Interviewer: What surface does the binder cover on this target, the response regulator receiver protein from Tepidanaerobacter acetatoxydans?

Designer: A largely hydrophobic patch along a helix near the C-terminus, together with the tail that follows and some residues from early in the chain. Structures and outcomes here are all model predictions, so experiments might show different effects on binding.

Interviewer: The target sequence is MDKIKISIISNETPLSERIKDMLNSLNIFEVDCVDNIEKCSNYYDILMIDMDSFKRESQKALMQIIKKLSRHKKIILLKDMDHANYLQKINILTKPLTEMKLINAICNSMMEDFPEDISEIIV

The starting binder, an 85-residue minibinder, is MDKKKIFVKLLIRLLENPENRKQIKEMADKSKKNLGPGEIIIFSIFKKLKEKKKVKDIDEAIEKVIKYLKALYDGDYEEALKILE

Predicted structure:
Amino acid sequence: MDKIKISIISNETPLSERIKDMLNSLNIFEVDCVDNIEKCSNYYDILMIDMDSFKRESQKALMQIIKKLSRHKKIILLKDMDHANYLQKINILTKPLTEMKLINAICNSMMEDFPEDISEIIV
Amino acid sequence: MDKKKIFVKLLIRLLENPENRKQIKEMADKSKKNLGPGEIIIFSIFKKLKEKKKVKDIDEAIEKVIKYLKALYDGDYEEALKILE
């Protein structure tokens, strides 16, 4: 059975390892953590980017890459709650992280492929 | 893995983790706003169970929803429908 592949891009290793541990406990994800988007394999279903773990100059470069990637890939941005957000149409996961927030962000990302009628899932 | 099946697994995790379950119980109060997609589905099922008087409290509702979601995950749709009756 194929697992959902998630790549996490972060310079904050304790956070990315915490997310990886949470996701691995569900046994339905295959998680890879890298500290650079160029090291990231192209074989992921969801890309998580810890924007705040990178320097401001790097964030600007990442933003351009994300805008291009978001047309074809599901992207979740991890950001502090108090930052101004002008990234429309991109899934935001606010800190501090909880398992519930993480699960809801993944669910929201997956619903892009589902009909909006949630009752079909229940029936 | 089927995306619907993965989604169901995520909902089961929301309800089985005690920390998540505590937050969900707090949200069952009418004062909570900004429900995520998982919570929306879960509360929709709670409402259905309450309308049919199948549960006496939130703890029983949670346990029935877990059983329902597990039946869906296993593909046992007859059992799933039975649980909601």

What happens with the binder substitutions M27F and G38H?

Designer: That variant ranks lower than the starting design, which remains the baseline. In helix 2, F27 meets target M100 just as methionine does. In helix 3, H38 reaches target I103, N104 and C107, hydrogen bonding to the N104 that glycine only grazes. But helix 1 loses contacts with target L26, I28 and I103, so the added bulk may displace it.

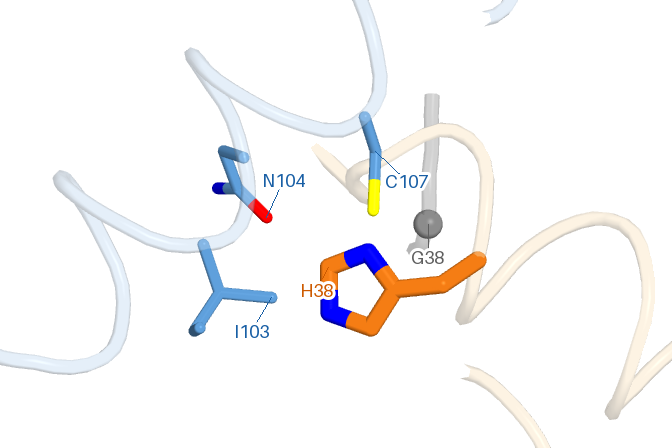
Binder G38H beside target I103, N104 and C107, with the old side chain gray, the new one orange and target residues blue. Here and below, any dashes link polar atoms that lie close in one sampled model; the text counts only contacts that most of the models share.

Interviewer: What about L10V with I40P?

Designer: It ranks far lower, and the complex cannot be modelled reliably. In the baseline, L10 of helix 1 sits among target I28, F29, I103 and C107, which a shorter valine may not span. I40 has no consistent target contact, but proline could disrupt helix 3. Either might be responsible.

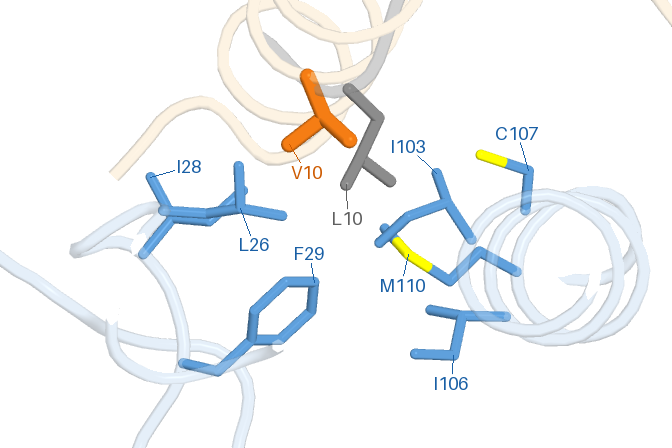
Binder L10V with target I28, F29, I103, C107 and neighbors.

Interviewer: And K4L with N20S?

Designer: The pair ranks lower. In helix 1, K4 only skims target F114, whereas leucine lies against I118 and I122. In helix 2, serine gives up N20's hydrogen bond to target E99 and most of its contact with M100. That loss may outweigh the new hydrophobic contact.

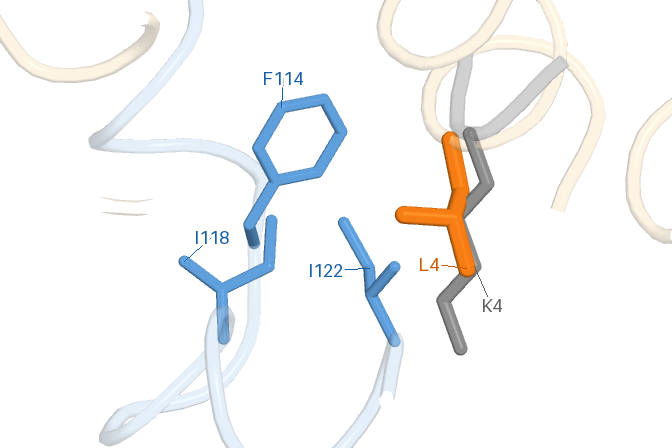
Binder K4L with target F114, I118 and I122.

Interviewer: Suppose helix 1 takes K3L, K4I and K9F together.

Designer: This ranks lower too. L3 keeps lysine's contacts with target M110 and F114 but cannot form its salt bridge to D113. I4 settles against target F114 and I121, while F9 simply inherits the contact with I28. The extra hydrophobicity apparently does not repay the lost charge pair and several contacts lost elsewhere.

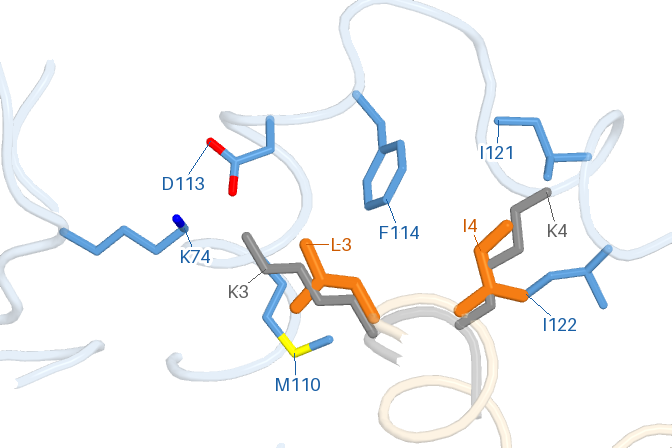
Binder K3L and K4I near target M110, D113, F114 and I121.

Interviewer: How does G36A do alone?

Designer: It ranks higher and becomes the baseline. In the loop before helix 3, alanine rests against target N104, which glycine hardly reaches, although the binder's P37 loses contact with N104 and C107. The methyl group probably fills a small gap, and it may also stiffen the loop.

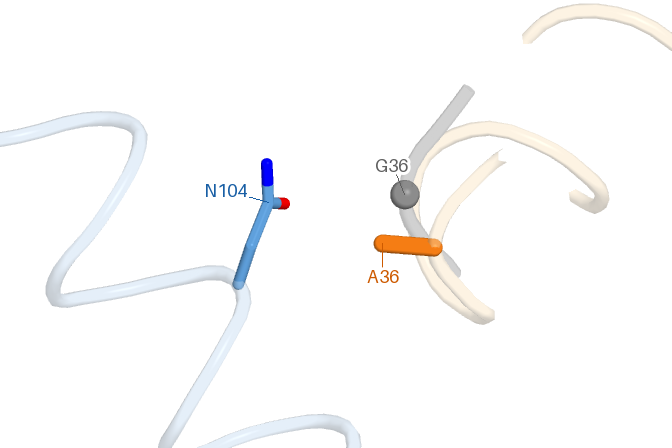
Binder G36A beside target N104.

Interviewer: With A36 in place, what do F7I and N20H do?

Designer: They rank lower. In helix 1, F7 touches target C107, M111 and I122; isoleucine keeps M111 and finds I121 but loses the others. H20 retains the hydrogen bond to target M100's backbone, but not the one to E99. The binder's K3 also loses its salt bridge, so several losses could contribute.

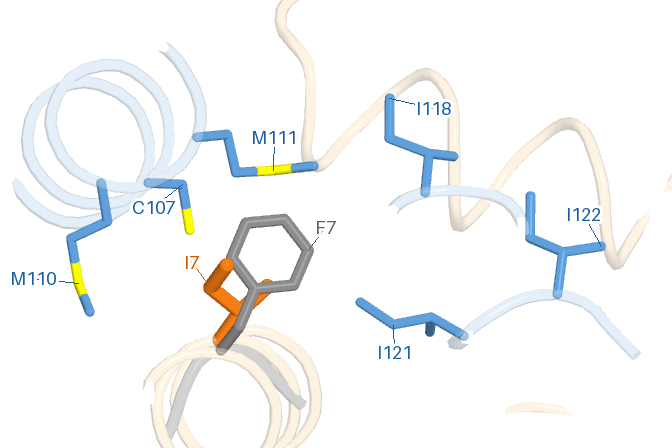
Binder F7I with target C107, M111, I121, I122 and neighbors.

Interviewer: Where does I6L with E39T land?

Designer: It ranks far lower. In helix 1, leucine keeps I6's contacts with target I4 and I28 but trades M110 for the target's M1. In helix 3, E39 lies against target M100 and hydrogen bonds to N104, and threonine does neither. It seems too short, though the leucine may share the blame.

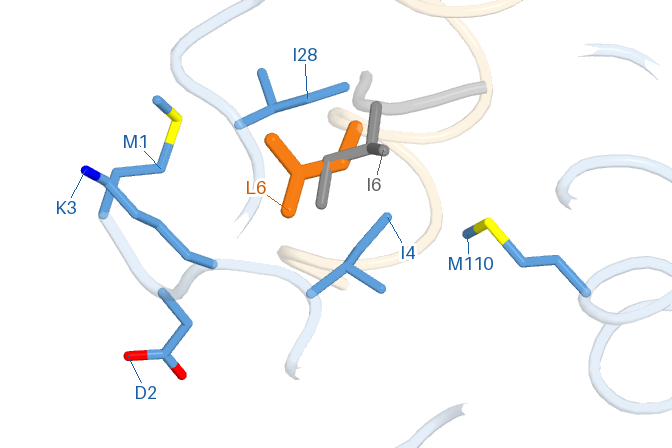
Binder I6L with target M1, I4, I28, M110 and neighbors.

Interviewer: Take F7M, Q23F and K48I.

Designer: Together they rank lower. M7 keeps target C107 and M111 but loses I122, suggesting that the ring spans this space better. F23 in helix 2 touches only target M100, as glutamine does. In helix 3, I48 swaps a faint contact with target V123 for an equally faint one with I122.

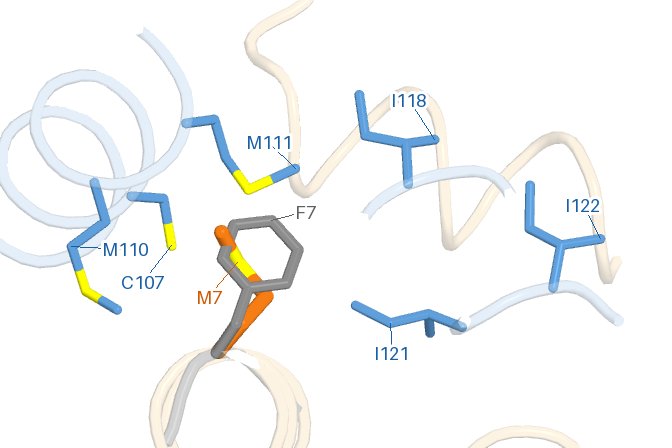
Binder F7M with target C107, M111, I122 and neighbors.

Interviewer: What comes of R13E, Q23K and I24L?

Designer: The variant ranks far lower, with no dependable placement on the target. The baseline's R13, in helix 1, lies along target L26 and I103 and forms a salt bridge with E99. Glutamate would put like charges together, a plausible cause, but the two helix 2 substitutions also alter residues touching target M100.

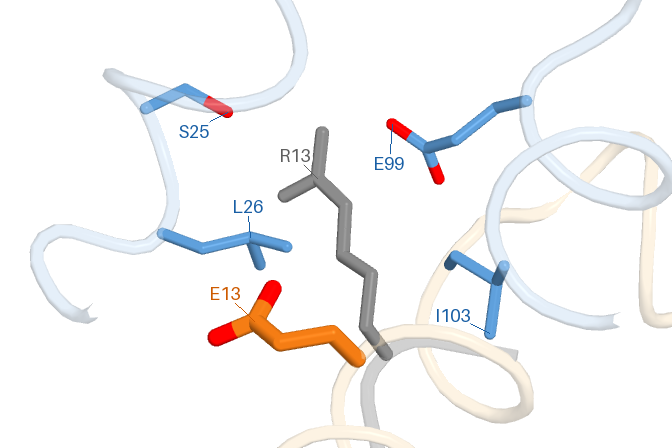
Binder R13E, laid onto the baseline's pose, with target S25, L26, E99 and I103.

Interviewer: And L14M, Q23E and G38A?

Designer: These rank higher, and all three enter the baseline. M14 in helix 1 keeps leucine's contacts with target M100 and I103, and E23 stays against M100. A38 reaches target C107 where glycine has no consistent contact, and the binder's V8 picks up I121. Alanine may fill a gap while favoring helix formation, but its share cannot be separated.

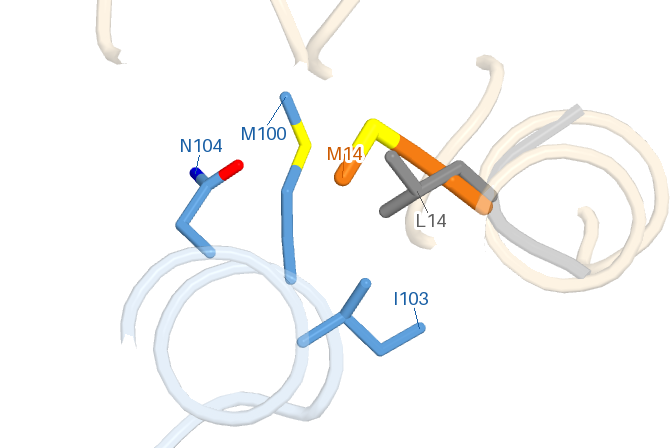
Binder L14M with target M100, I103 and N104.

Interviewer: How about R13K with E23T?

Designer: That ranks lower. Lysine keeps the charge but touches only target L26, losing arginine's salt bridge to E99, hydrogen bond to S25 and contact with I103. T23 still meets target M100. Arginine's reach and broad hydrogen-bonding tip therefore seem to matter beyond charge alone.

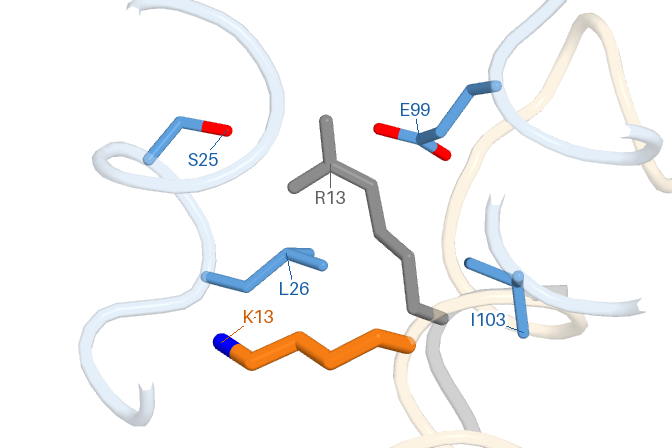
Binder R13K with target S25, L26, E99 and I103.

Interviewer: What is the result of I6V and P37F?

Designer: The variant ranks higher, so both carry forward. At the start of helix 3, proline touches target N108 and M111; phenylalanine spreads across C107, M111 and F114, with a backbone hydrogen bond to N108. V6 keeps target I4 but loses I28 and M110, making the ring the likelier source of the gain.

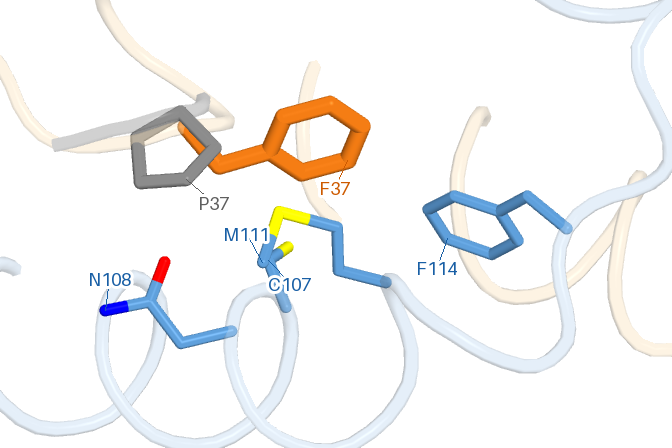
Binder P37F with target C107, N108, M111 and F114.

Interviewer: From there, what about K4R, F37S and A38V?

Designer: They rank far lower. S37 keeps only target M111, and R4 loses lysine's contact with I118, merely brushing F114 and I121. V38 still meets target C107, though its branched side chain suits a helix less well. Losing the ring's hydrophobic coverage is a reasonable explanation, but it is not isolated.

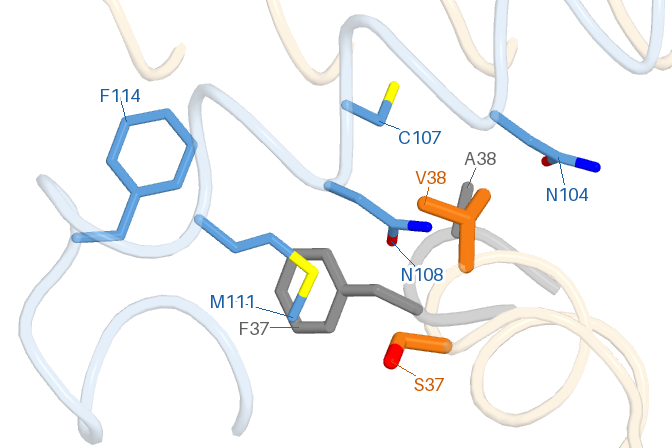
Binder F37S and A38V with target N104, C107, N108, M111 and F114.

Interviewer: And L10Y with K48P?

Designer: This variant ranks far lower and yields no trustworthy complex. Tyrosine may be too large and polar for leucine's hydrophobic pocket. In this baseline K48 hydrogen bonds to the backbone of target V123; proline would remove that side chain and could kink helix 3. Both position 10 variants include a proline, so neither isolates leucine's importance.

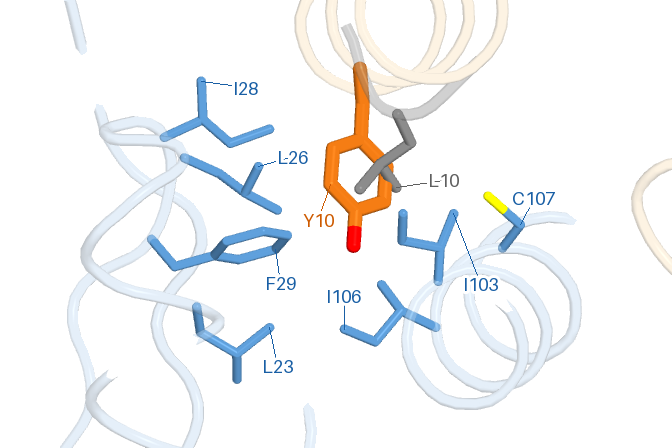
Binder L10Y with target I28, F29, I103, C107 and neighbors.

Interviewer: How do F7D, M14F and I41T fare?

Designer: They rank far lower, and the binder's position becomes uncertain. Aspartate would put a charge where F7 meets target C107, F114, I118 and I122, which is probably costly. F14 might also crowd target M100 and I103, while T41 in helix 3 makes a contact with I122 more polar.

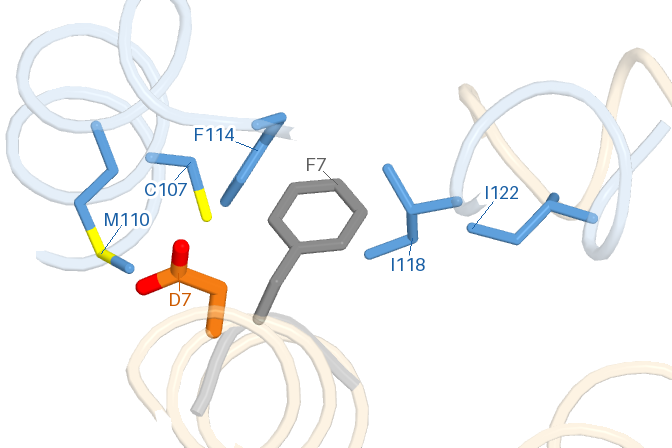
Binder F7D, laid onto the baseline's pose, with target C107, M110, F114, I118 and I122.

Interviewer: What do K4E and Y77R give?

Designer: A variant that ranks higher and becomes the baseline. Position 4 moves from target I118 to P115, while position 77, in helix 5, has no consistent target contact with either side chain. Elsewhere, binder I41 gains S119, I45 gains V123, and Y68 shifts its hydrogen bond from the backbone of I121 to that of I122. The tail may sit better, but the contacts do not clearly explain why.

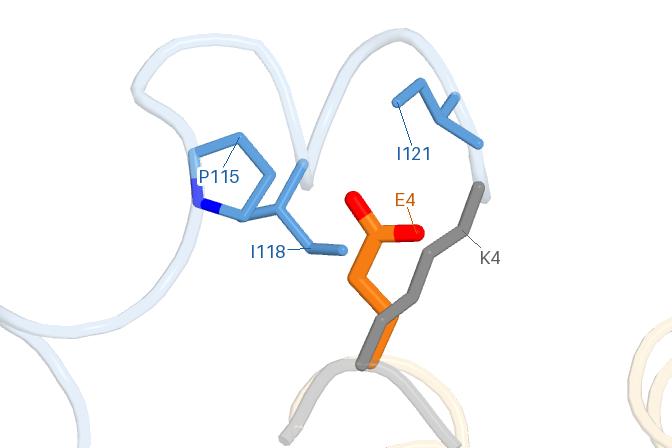
Binder K4E with target P115, I118 and I121.

Interviewer: And M1W with A36S?

Designer: The pair ranks lower. At the binder's N-terminus, tryptophan trades methionine's contact with target I28 for I4 and M110. S36 keeps its contact with target N104 and adds a hydrogen bond, yet binder E39 loses its close fit there and S44 loses V123. A new hydrogen bond evidently does not guarantee a gain.

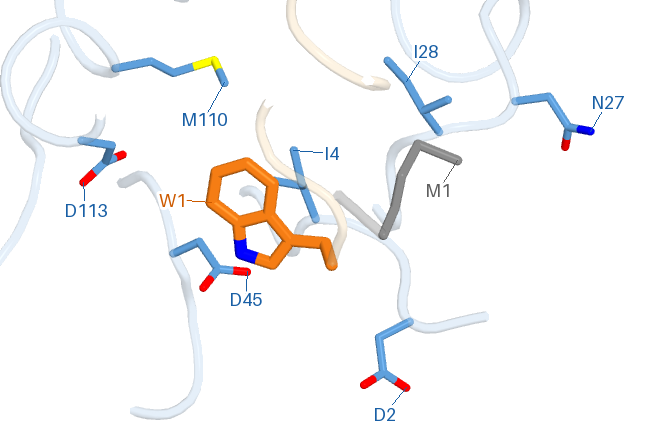
Binder M1W with target I4, I28, M110 and neighbors.

Interviewer: Which design is best overall?

Designer: The one carrying K4E, I6V, L14M, Q23E, G36A, P37F, G38A and Y77R. It ranks far higher than the start, and its interface is predicted with confidence.

Its sequence is MDKEKVFVKLLIRMLENPENRKEIKEMADKSKKNLAFAEIIIFSIFKKLKEKKKVKDIDEAIEKVIKYLKALYDGDREEALKILE

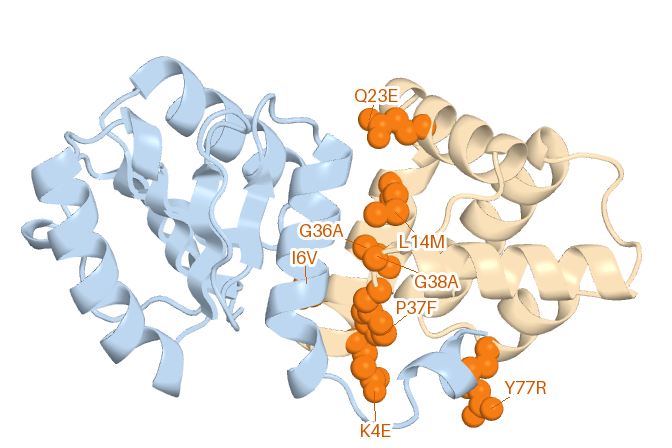
The final complex, with the target pale blue, the binder pale orange and side chains that differ from the start as orange spheres.

Interviewer: So what does this target want from a binder?

Designer: The predictions favor a hydrophobic center with well-placed polar partners around it, though most positions are only varied in combination. Binder L10 fills the pocket of target I28, F29, I103 and C107, and M14 covers M100 and I103. Aromatic rings at 7 and 37 cover the region around target M111 and F114, while alanines at 36 and 38 fit against N104 and C107.

Around these, binder R13 and N20 engage target E99, K3 pairs with D113, and the long E39 reaches N104. Binder I41, I45, K48 and Y68 hold the target's tail through hydrophobic contacts and hydrogen bonds to its backbone.

The predictions argue against charge at binder position 7, acid at 13, bulk at 38 and prolines within helix 3. They also discourage giving up an established salt bridge or hydrogen bond merely to add hydrophobic surface.